Client: The target is the ATP synthase F1 complex delta/epsilon subunit N-terminal domain-containing protein from Bacteroidota.

Target sequence: MKITVLTPEKEIFRGNVTSTKLPGVDGKFQILNQHGPLVAALASGSVQIVTGEGDFSYWNAKENAIQVANEVGKQIQFNISTGFVEVLNNEISLLVQGYSSL

Starting nanobody, numbered sequentially: QVQLVESGGGSVQAGGSLRLSCAASGYTDSIIAMAWFRQAPGKGDERVAVIFPIVGIINYADSVKGRFTISQDNAKNTVYLQMNSLKPEDTALYYCASSSSLRKGFVPQNWGQGTQVTVSS

Computed backbone of the complex, before any changes:
Amino acid sequence: MKITVLTPEKEIFRGNVTSTKLPGVDGKFQILNQHGPLVAALASGSVQIVTGEGDFSYWNAKENAIQVANEVGKQIQFNISTGFVEVLNNEISLLVQGYSSL
Amino acid sequence: QVQLVESGGGSVQAGGSLRLSCAASGYTDSIIAMAWFRQAPGKGDERVAVIFPIVGIINYADSVKGRFTISQDNAKNTVYLQMNSLKPEDTALYYCASSSSLRKGFVPQNWGQGTQVTVSS
């Protein structure tokens, strides 16, 4: 399952994932492989991603650049103030605002 | 299908104000983002403002930040662009766009015909 994480300004993460945990407005929820279609608003809270096989790209704020890595099963966590998620055709599109790394 | 109709363009002196409107019709329940774009002579397209109505997320291009304000009506089928402190550089064809998907970084799927804004010095 592929995820793209966006801010209104730029893409901050793209890659294959096995699990995505999101802070829904009604509580935390998890997206696994072959999840059905979903559109949901997100609240302030933590996003947790477990990487799958293949390369992933991320915004490295310290280097002010996109970086590429390949670490299967890596847990990535970051906080958001608000967001919106779309799941369709085994792809997750995640819009976030107020992004900060832990 | 979503249809978009812009209005409110015209000619104004530098320092003046205009308010653009974009009325959406058709399958408007599918809209997740609405944006204003502009195309000036000799320049490429510029996204000047975007709104995500469901979550209220808004973003502006640096060139208009602090001068332009995007907003929506209570029914959320119409978005506005309030343009203050207009400059000759703001002269462009302004057009509304909508997207029903986050996929591909909000590539617009529907476009209006545009409304001309001309700012004279």
């Amino acid at each position: 399952m592929k995820i793209t994480v966006l801010t209104p300004e730029k893409e901050i993460f793209r890659g294959n994932v096995t699990s995505t945990k999101l802070p829904g407005v009604d509580g935390k929820f998890q997206i696994l492989n072959q999840h059905g279609p979903l559109v949901a608003a997100l609240a302030s809270g933590s996003v947790q991603i477990v990487t799958g096989e293949g390369d992933f790209s991320y915004w490295n704020a310290k280097e002010n650049a996109i970086q590429v890595a390949n670490e299967v099963g890596k847990q990535i966590q970051f906080n958001i103030s608000t967001g919106f998620v779309e799941v369709l055709n085994n792809e997750i599109s995640l819009l976030v605002q107020g992004y900060s790394s832990l | 299908q979503v249809q978009l109709v812009e209005s409110g363009g015209g000619s104004v002196q530098a320092g003046g104000s205009l308010r653009l409107s974009c009325a959406a019709s058709g399958y408007t329940d599918s809209i997740i983002a609405m944006a204003w774009f502009r195309q000036a002579p000799g320049k490429g397209d510029e996204r000047v403002a975007v709104i995500f109505p469901i979550v209220g997320i808004i973003n502006y291009a640096d060139s208009v930040k602090g001068r332009f304000t995007i907003s929506q009506d209570n029914a959320k089928n119409t978005v506005y662009l309030q343009m203050n402190s207009l400059k000759p550089e703001d002269t462009a064809l302004y057009y509304c766009a909508s997207s029903s998907s986050l996929r591909k970084g909000f590539v617009p799927q529907n476009w209006g015909q545009g409304t001309q804004v001309t700012v004279s010095s």

Consultant: All structures and binding effects discussed here are computed predictions, with no measurements behind them.

Client: The first round pairs I57L and N59I in the nanobody's CDR2. What happens?

Consultant: Predicted affinity is lower. In the starting design, I57 rests against the target's T82, L95 and Q97, while N59 contacts P8 and hydrogen-bonds to E9. The variant has no reliable modelled placement. Isoleucine cannot supply that hydrogen bond, but either mutation could be responsible.

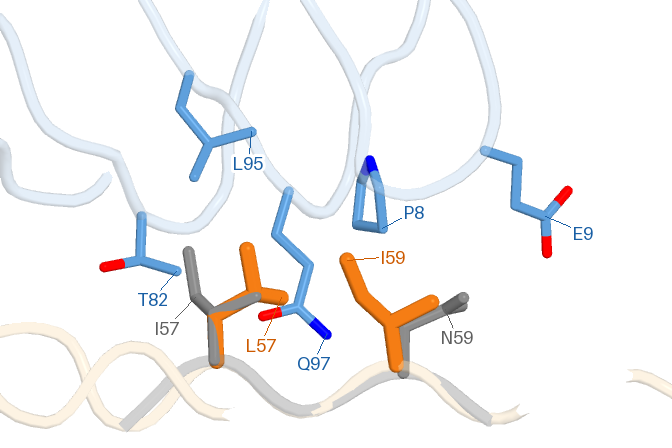
I57L and N59I near target P8, E9, T82, L95 and Q97, with old side chains gray, new ones orange and target residues blue. Dashes in these pictures mark polar contacts in a single prediction; the text follows the consensus of the predictions, so the two can differ.

Client: What about V55T, in the same loop?

Consultant: The calculation disfavors it. V55 lies against the target's A41 and F84, and with threonine the binding arrangement becomes uncertain. The two side chains are similar in shape, so the likely problem is a hydroxyl on a nonpolar patch.

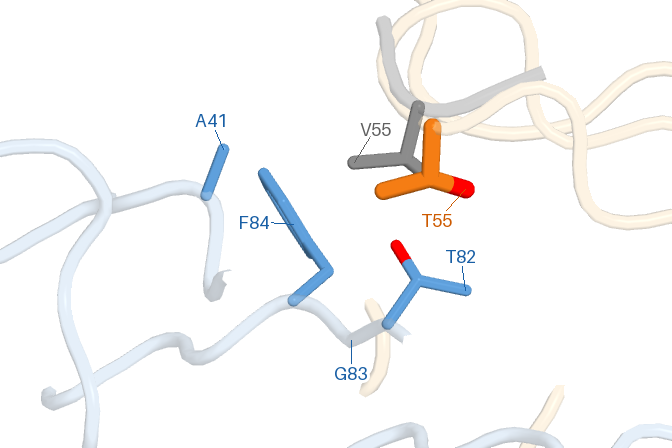
V55T beside target A41, T82, G83 and F84.

Client: And I57V on its own?

Consultant: That lowers predicted affinity, and no dependable complex emerges. Valine is one carbon shorter and may not span the target's T82, L95 and Q97 as isoleucine does. The starting sequence remains the working design.

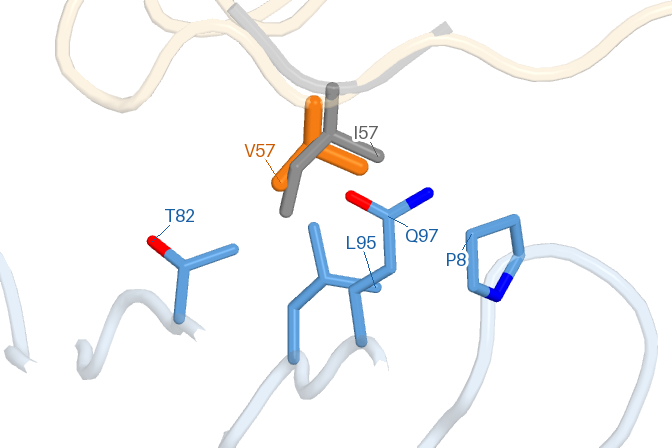
I57V with target P8, T82, L95 and Q97.

Client: How does L102G fare in CDR3?

Consultant: It is disfavored by the calculation. L102 nestles among the target's F84, S93 and L95, and its backbone hydrogen-bonds to E86. Glycine removes the side chain and loosens the backbone, which may explain why the model finds no convincing fit.

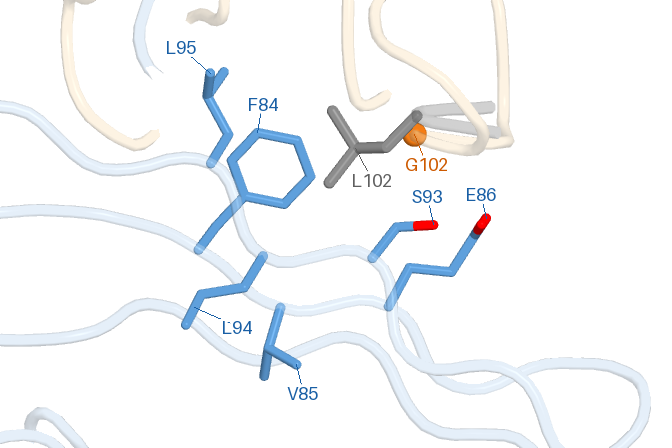
L102G facing target F84, E86, S93 and L95.

Client: What if that position takes a charge, with L102D?

Consultant: Predicted affinity again falls below the working design's, with no trustworthy placement. Aspartate would put a negative charge against the target's nonpolar F84 and L95 and near its acidic E86, probably a poor match for both.

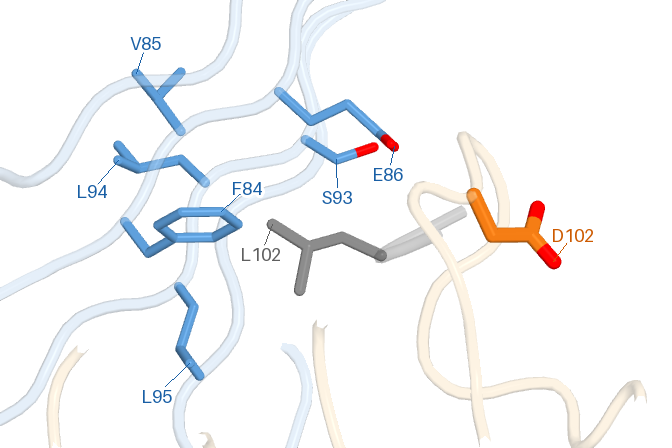
L102D laid onto the earlier design's pose, near target F84, E86, S93 and L95.

Client: This round combines V55A and L102I. What comes out?

Consultant: Predicted affinity is about unchanged, so neither is kept. I102 retains leucine's contacts with the target's F84, S93 and L95 but loses the backbone hydrogen bond to E86. A55 trades A41 and F84 for G83 and a backbone hydrogen bond to T82, while the binder's I54 picks up A41. These gains and losses may offset each other.

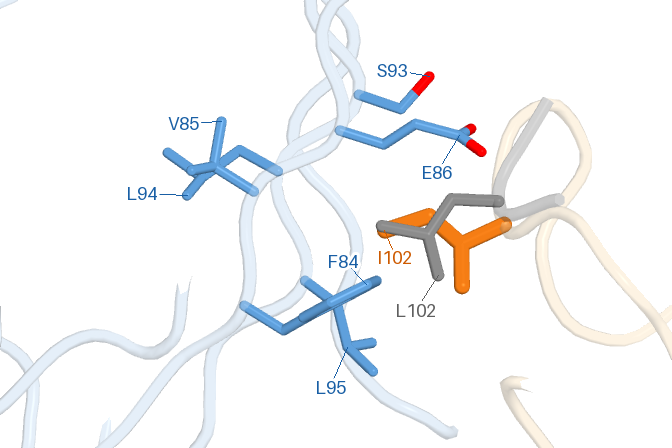
L102I among target F84, E86, S93 and L95.

Client: What does S100H do in CDR3?

Consultant: The calculation is essentially indifferent. Serine only grazes the target's E86, and histidine does the same, so the larger side chain appears to find nothing useful. S100 stays.

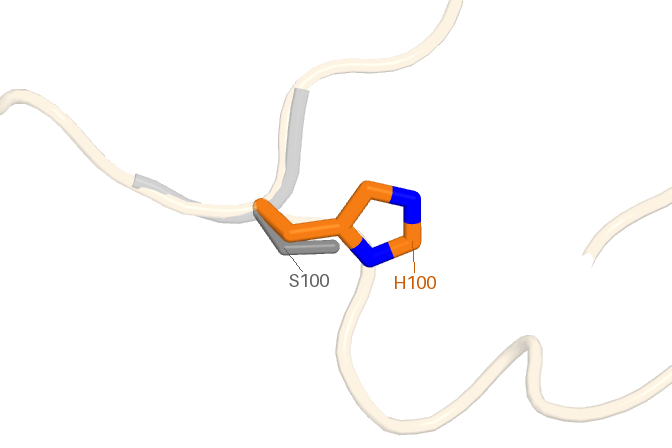
S100H, with no target residue close enough to be drawn.

Client: Back in CDR2, how about V55D?

Consultant: The calculation disfavors it and cannot place the nanobody with confidence. Aspartate is costly to strip of water, and the target's A41 and F84, which valine covers, offer little in return. With threonine disfavored and alanine tolerated in a pair, this position seems to prefer nonpolar side chains.

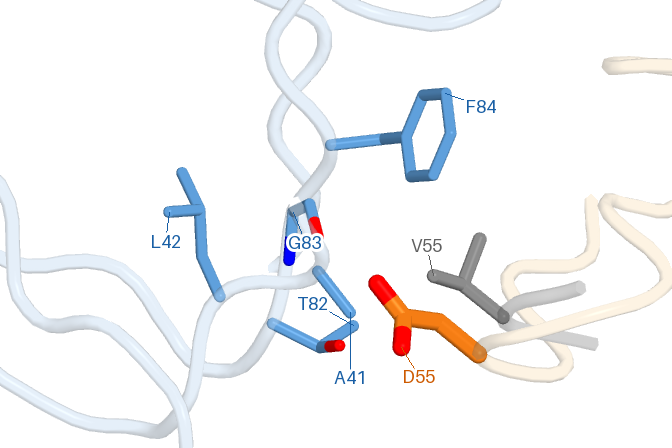
V55D near target A41, T82, G83 and F84.

Client: Suppose I57V comes together with F106M in CDR3?

Consultant: The pair leaves predicted affinity roughly level and is not adopted. V57 keeps only the target's Q97, giving up T82 and L95. F106 lies on L6 and L95, whereas M106 meets P8. These contacts do not explain why I57V is tolerated here but disfavored alone.

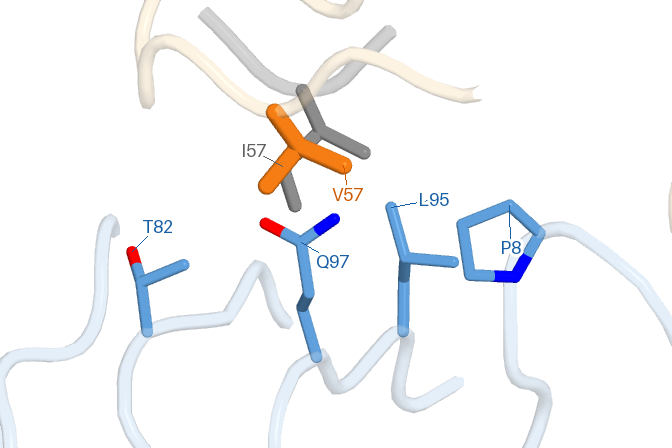
I57V shown against target P8, T82, L95 and Q97.

Client: What about S99V with G105L, both in CDR3?

Consultant: Predicted affinity is much higher, and this becomes the working design. Position 99 has no consistent target contact before or after. G105 just skims the target's L6, while L105 lightly brushes L6, T7, P8 and L95. Nearby, the binder's L102 gains L94, and F106 gains P8 and E9. The pair may settle the loop into a better shape, though neither mutation can be credited separately.

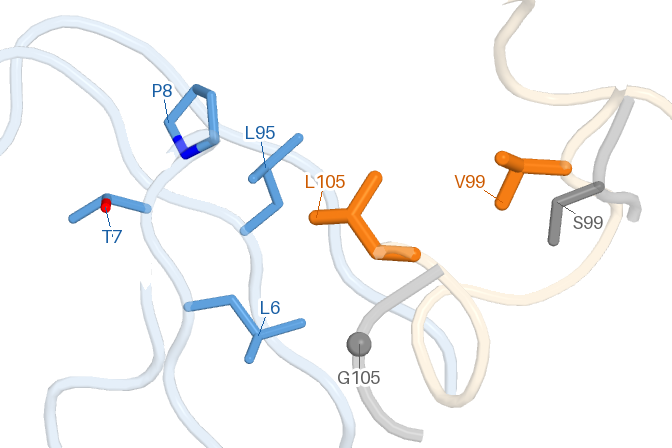
G105L and S99V, with target L6, T7, P8 and L95.

Client: On that background, what does L102E give?

Consultant: A much lower predicted affinity. Leucine now contacts the target's F84, S93, L94 and L95, with its backbone bonded to E86, whereas the glutamate variant has no credible docking. Though longer than aspartate, it presumably suffers from the same misplaced negative charge.

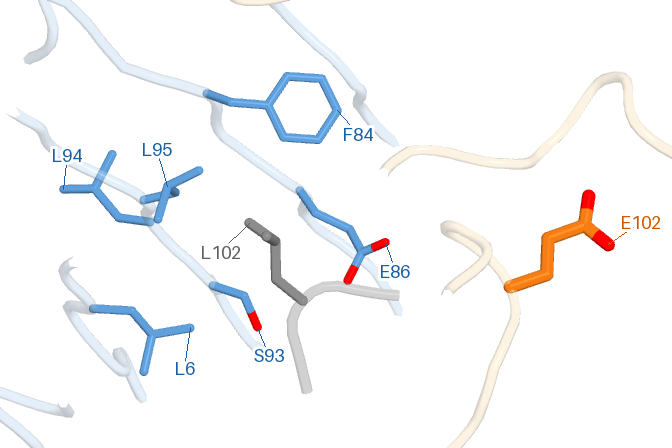
L102E overlaid on the earlier design's pose, beside target F84, E86, L94 and L95.

Client: How does I32R in CDR1 compare?

Consultant: It is favored by the calculation and joins the working design. I32 contacts only the target's F84. Arginine keeps that contact and reaches E86 to form a salt bridge, so its long stem and charged tip probably both help. The binder's F52 also gains P8 and F84. In exchange, S101 loses its hydrogen bond to E86, I57 leaves L95, and L102 leaves L94.

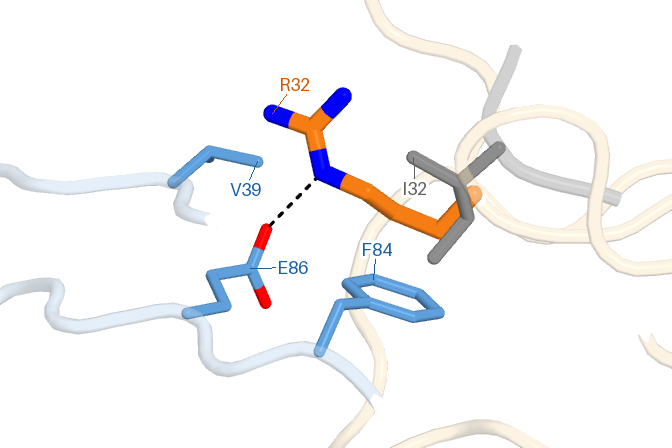
I32R alongside target V39, F84 and E86.

Client: What happens with F52W in CDR2?

Consultant: Predicted affinity is far lower. F52 sits against the target's P8, F84 and L95. Tryptophan keeps P8 and L95 but loses F84, although the binder's I57 regains L95. The larger ring may be unable to fit the space as phenylalanine does.

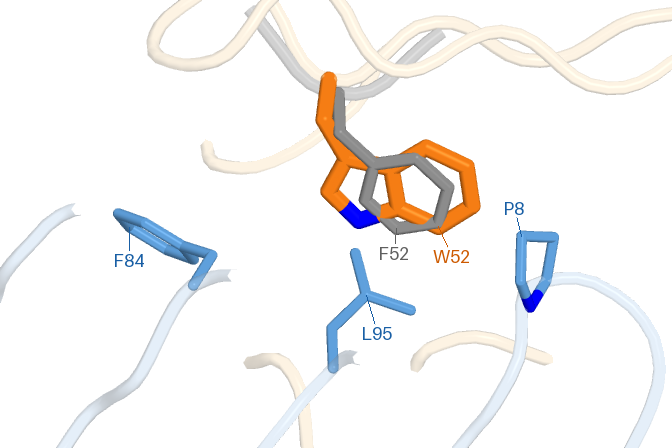
F52W amid target P8, F84 and L95.

Client: And a round with I58V in CDR2 and L105G in CDR3?

Consultant: Predicted affinity hardly changes, and the working design stands. Either residue at 58 only skirts the target's Q97. L105 by now rests on P8, while glycine lightly touches T4, L6, E11 and R14. CDR3 appears to shift: L102 exchanges S93, L95 and its E86 hydrogen bond for L6, and the binder's R103 makes backbone hydrogen bonds to T4 and R14. Those new contacts may compensate, so leucine at 105 does not look indispensable.

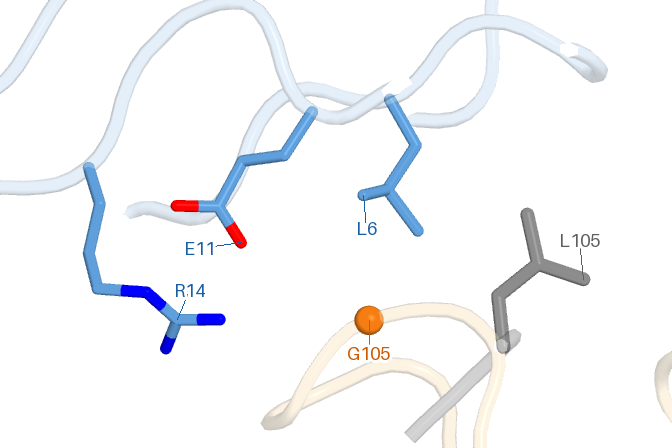
L105G near target L6, E11 and R14, with the old binder laid onto the new pose.

Client: How do F52L and I58Y do together?

Consultant: The calculation strongly disfavors them. L52 holds on to the target's L95 but loses P8 and F84. Y58 remains marginal to Q97, and the binder's I57 moves from Q97 to L95. Losing the ring at 52 is a plausible cause, but a contribution from tyrosine cannot be excluded.

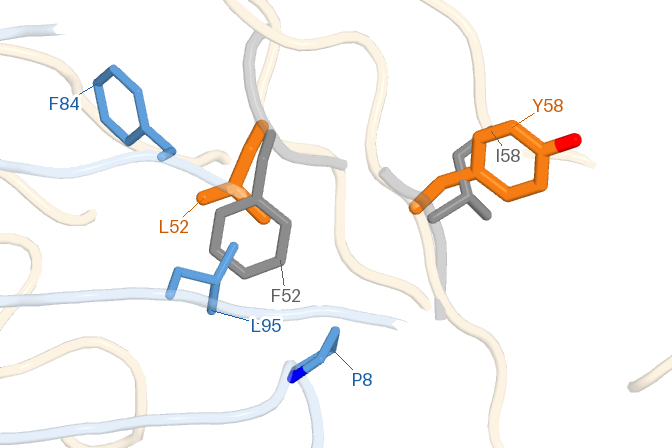
F52L and I58Y, with target P8, F84 and L95.

Client: What about F106M by itself?

Consultant: Predicted affinity is lower. In the working design, F106 covers the target's P8, E9 and K10, while methionine keeps only E9. A broad ring seems better suited to this stretch than a flexible chain. The earlier neutral result with M106 involves another background and a second mutation.

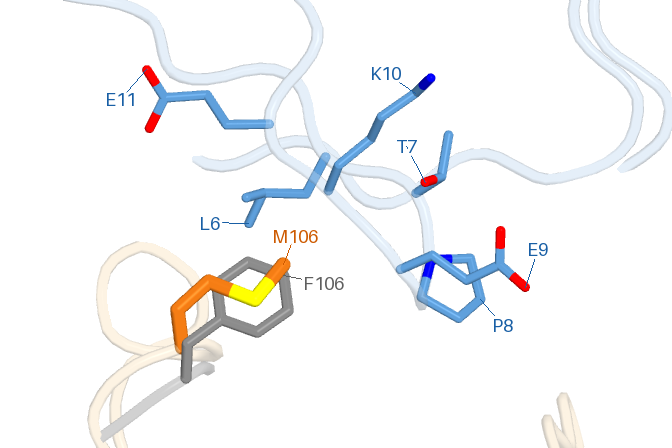
F106M along target P8, E9, K10 and neighboring residues.

Client: And F52K combined with L102Y?

Consultant: This pair is heavily disfavored by the calculation, with no well-defined complex. Lysine would bring a charge to where F52 meets the target's P8, F84 and L95. Tyrosine may crowd L102's place among F84, S93 and L95. Either or both could account for the result.

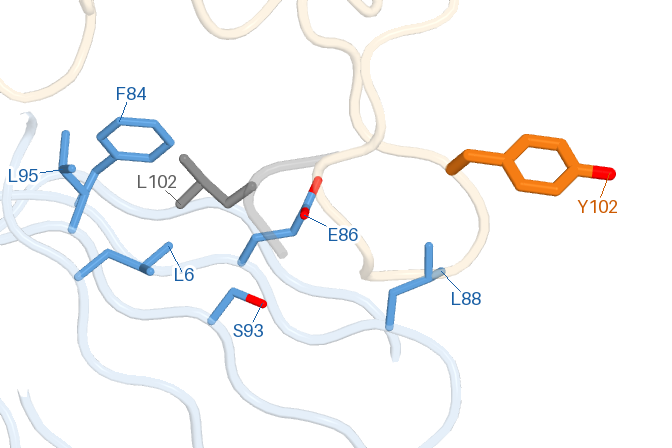
L102Y superimposed on the earlier design's pose, near target F84, E86, S93 and L95.

Client: Which design is best overall?

Consultant: The one carrying I32R, S99V and G105L. Its predicted affinity is far higher than the starting design's, and its interface is modelled with confidence.

Final sequence: QVQLVESGGGSVQAGGSLRLSCAASGYTDSIRAMAWFRQAPGKGDERVAVIFPIVGIINYADSVKGRFTISQDNAKNTVYLQMNSLKPEDTALYYCASVSSLRKLFVPQNWGQGTQVTVSS

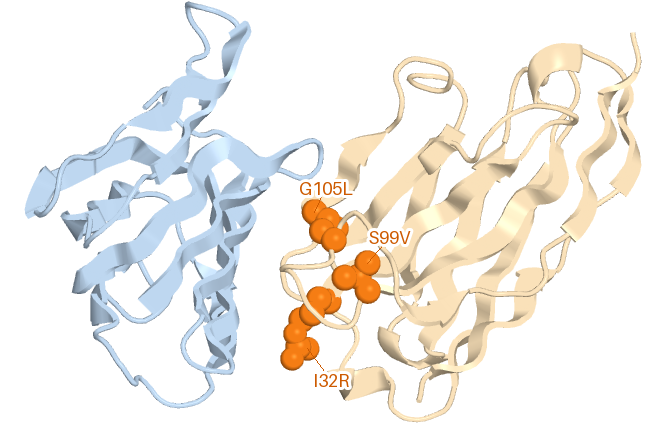
The whole final complex, with the target pale blue, the binder pale orange and side chains that differ from the start as orange spheres.

Client: So what does this target want from a binder?

Consultant: The predictions favor nonpolar cover over the target's F84 and L95 strands and its P8 loop. On the binder, that means phenylalanine at 52 and 106, leucine at 102, a small nonpolar residue at 55, and isoleucines at 54 and 57. Isoleucine at 102 is tolerated alongside V55A. V99 and L105 are favored as a pair, possibly through loop shape.

Around that core, the modelled interface pairs polar side chains with the target's glutamates: R32 with E86, R103 with E91, and N59 with E9. The framework's R47 hydrogen-bonds to the backbone of P8. Of these, only R32 is examined by a single mutation.

The predictions argue against glycine or acidic residues at 102, threonine or aspartate at 55, and tryptophan at 52, where leucine and lysine are also disfavored within pairs. Valine at 57 and methionine at 106 are each disfavored when introduced alone.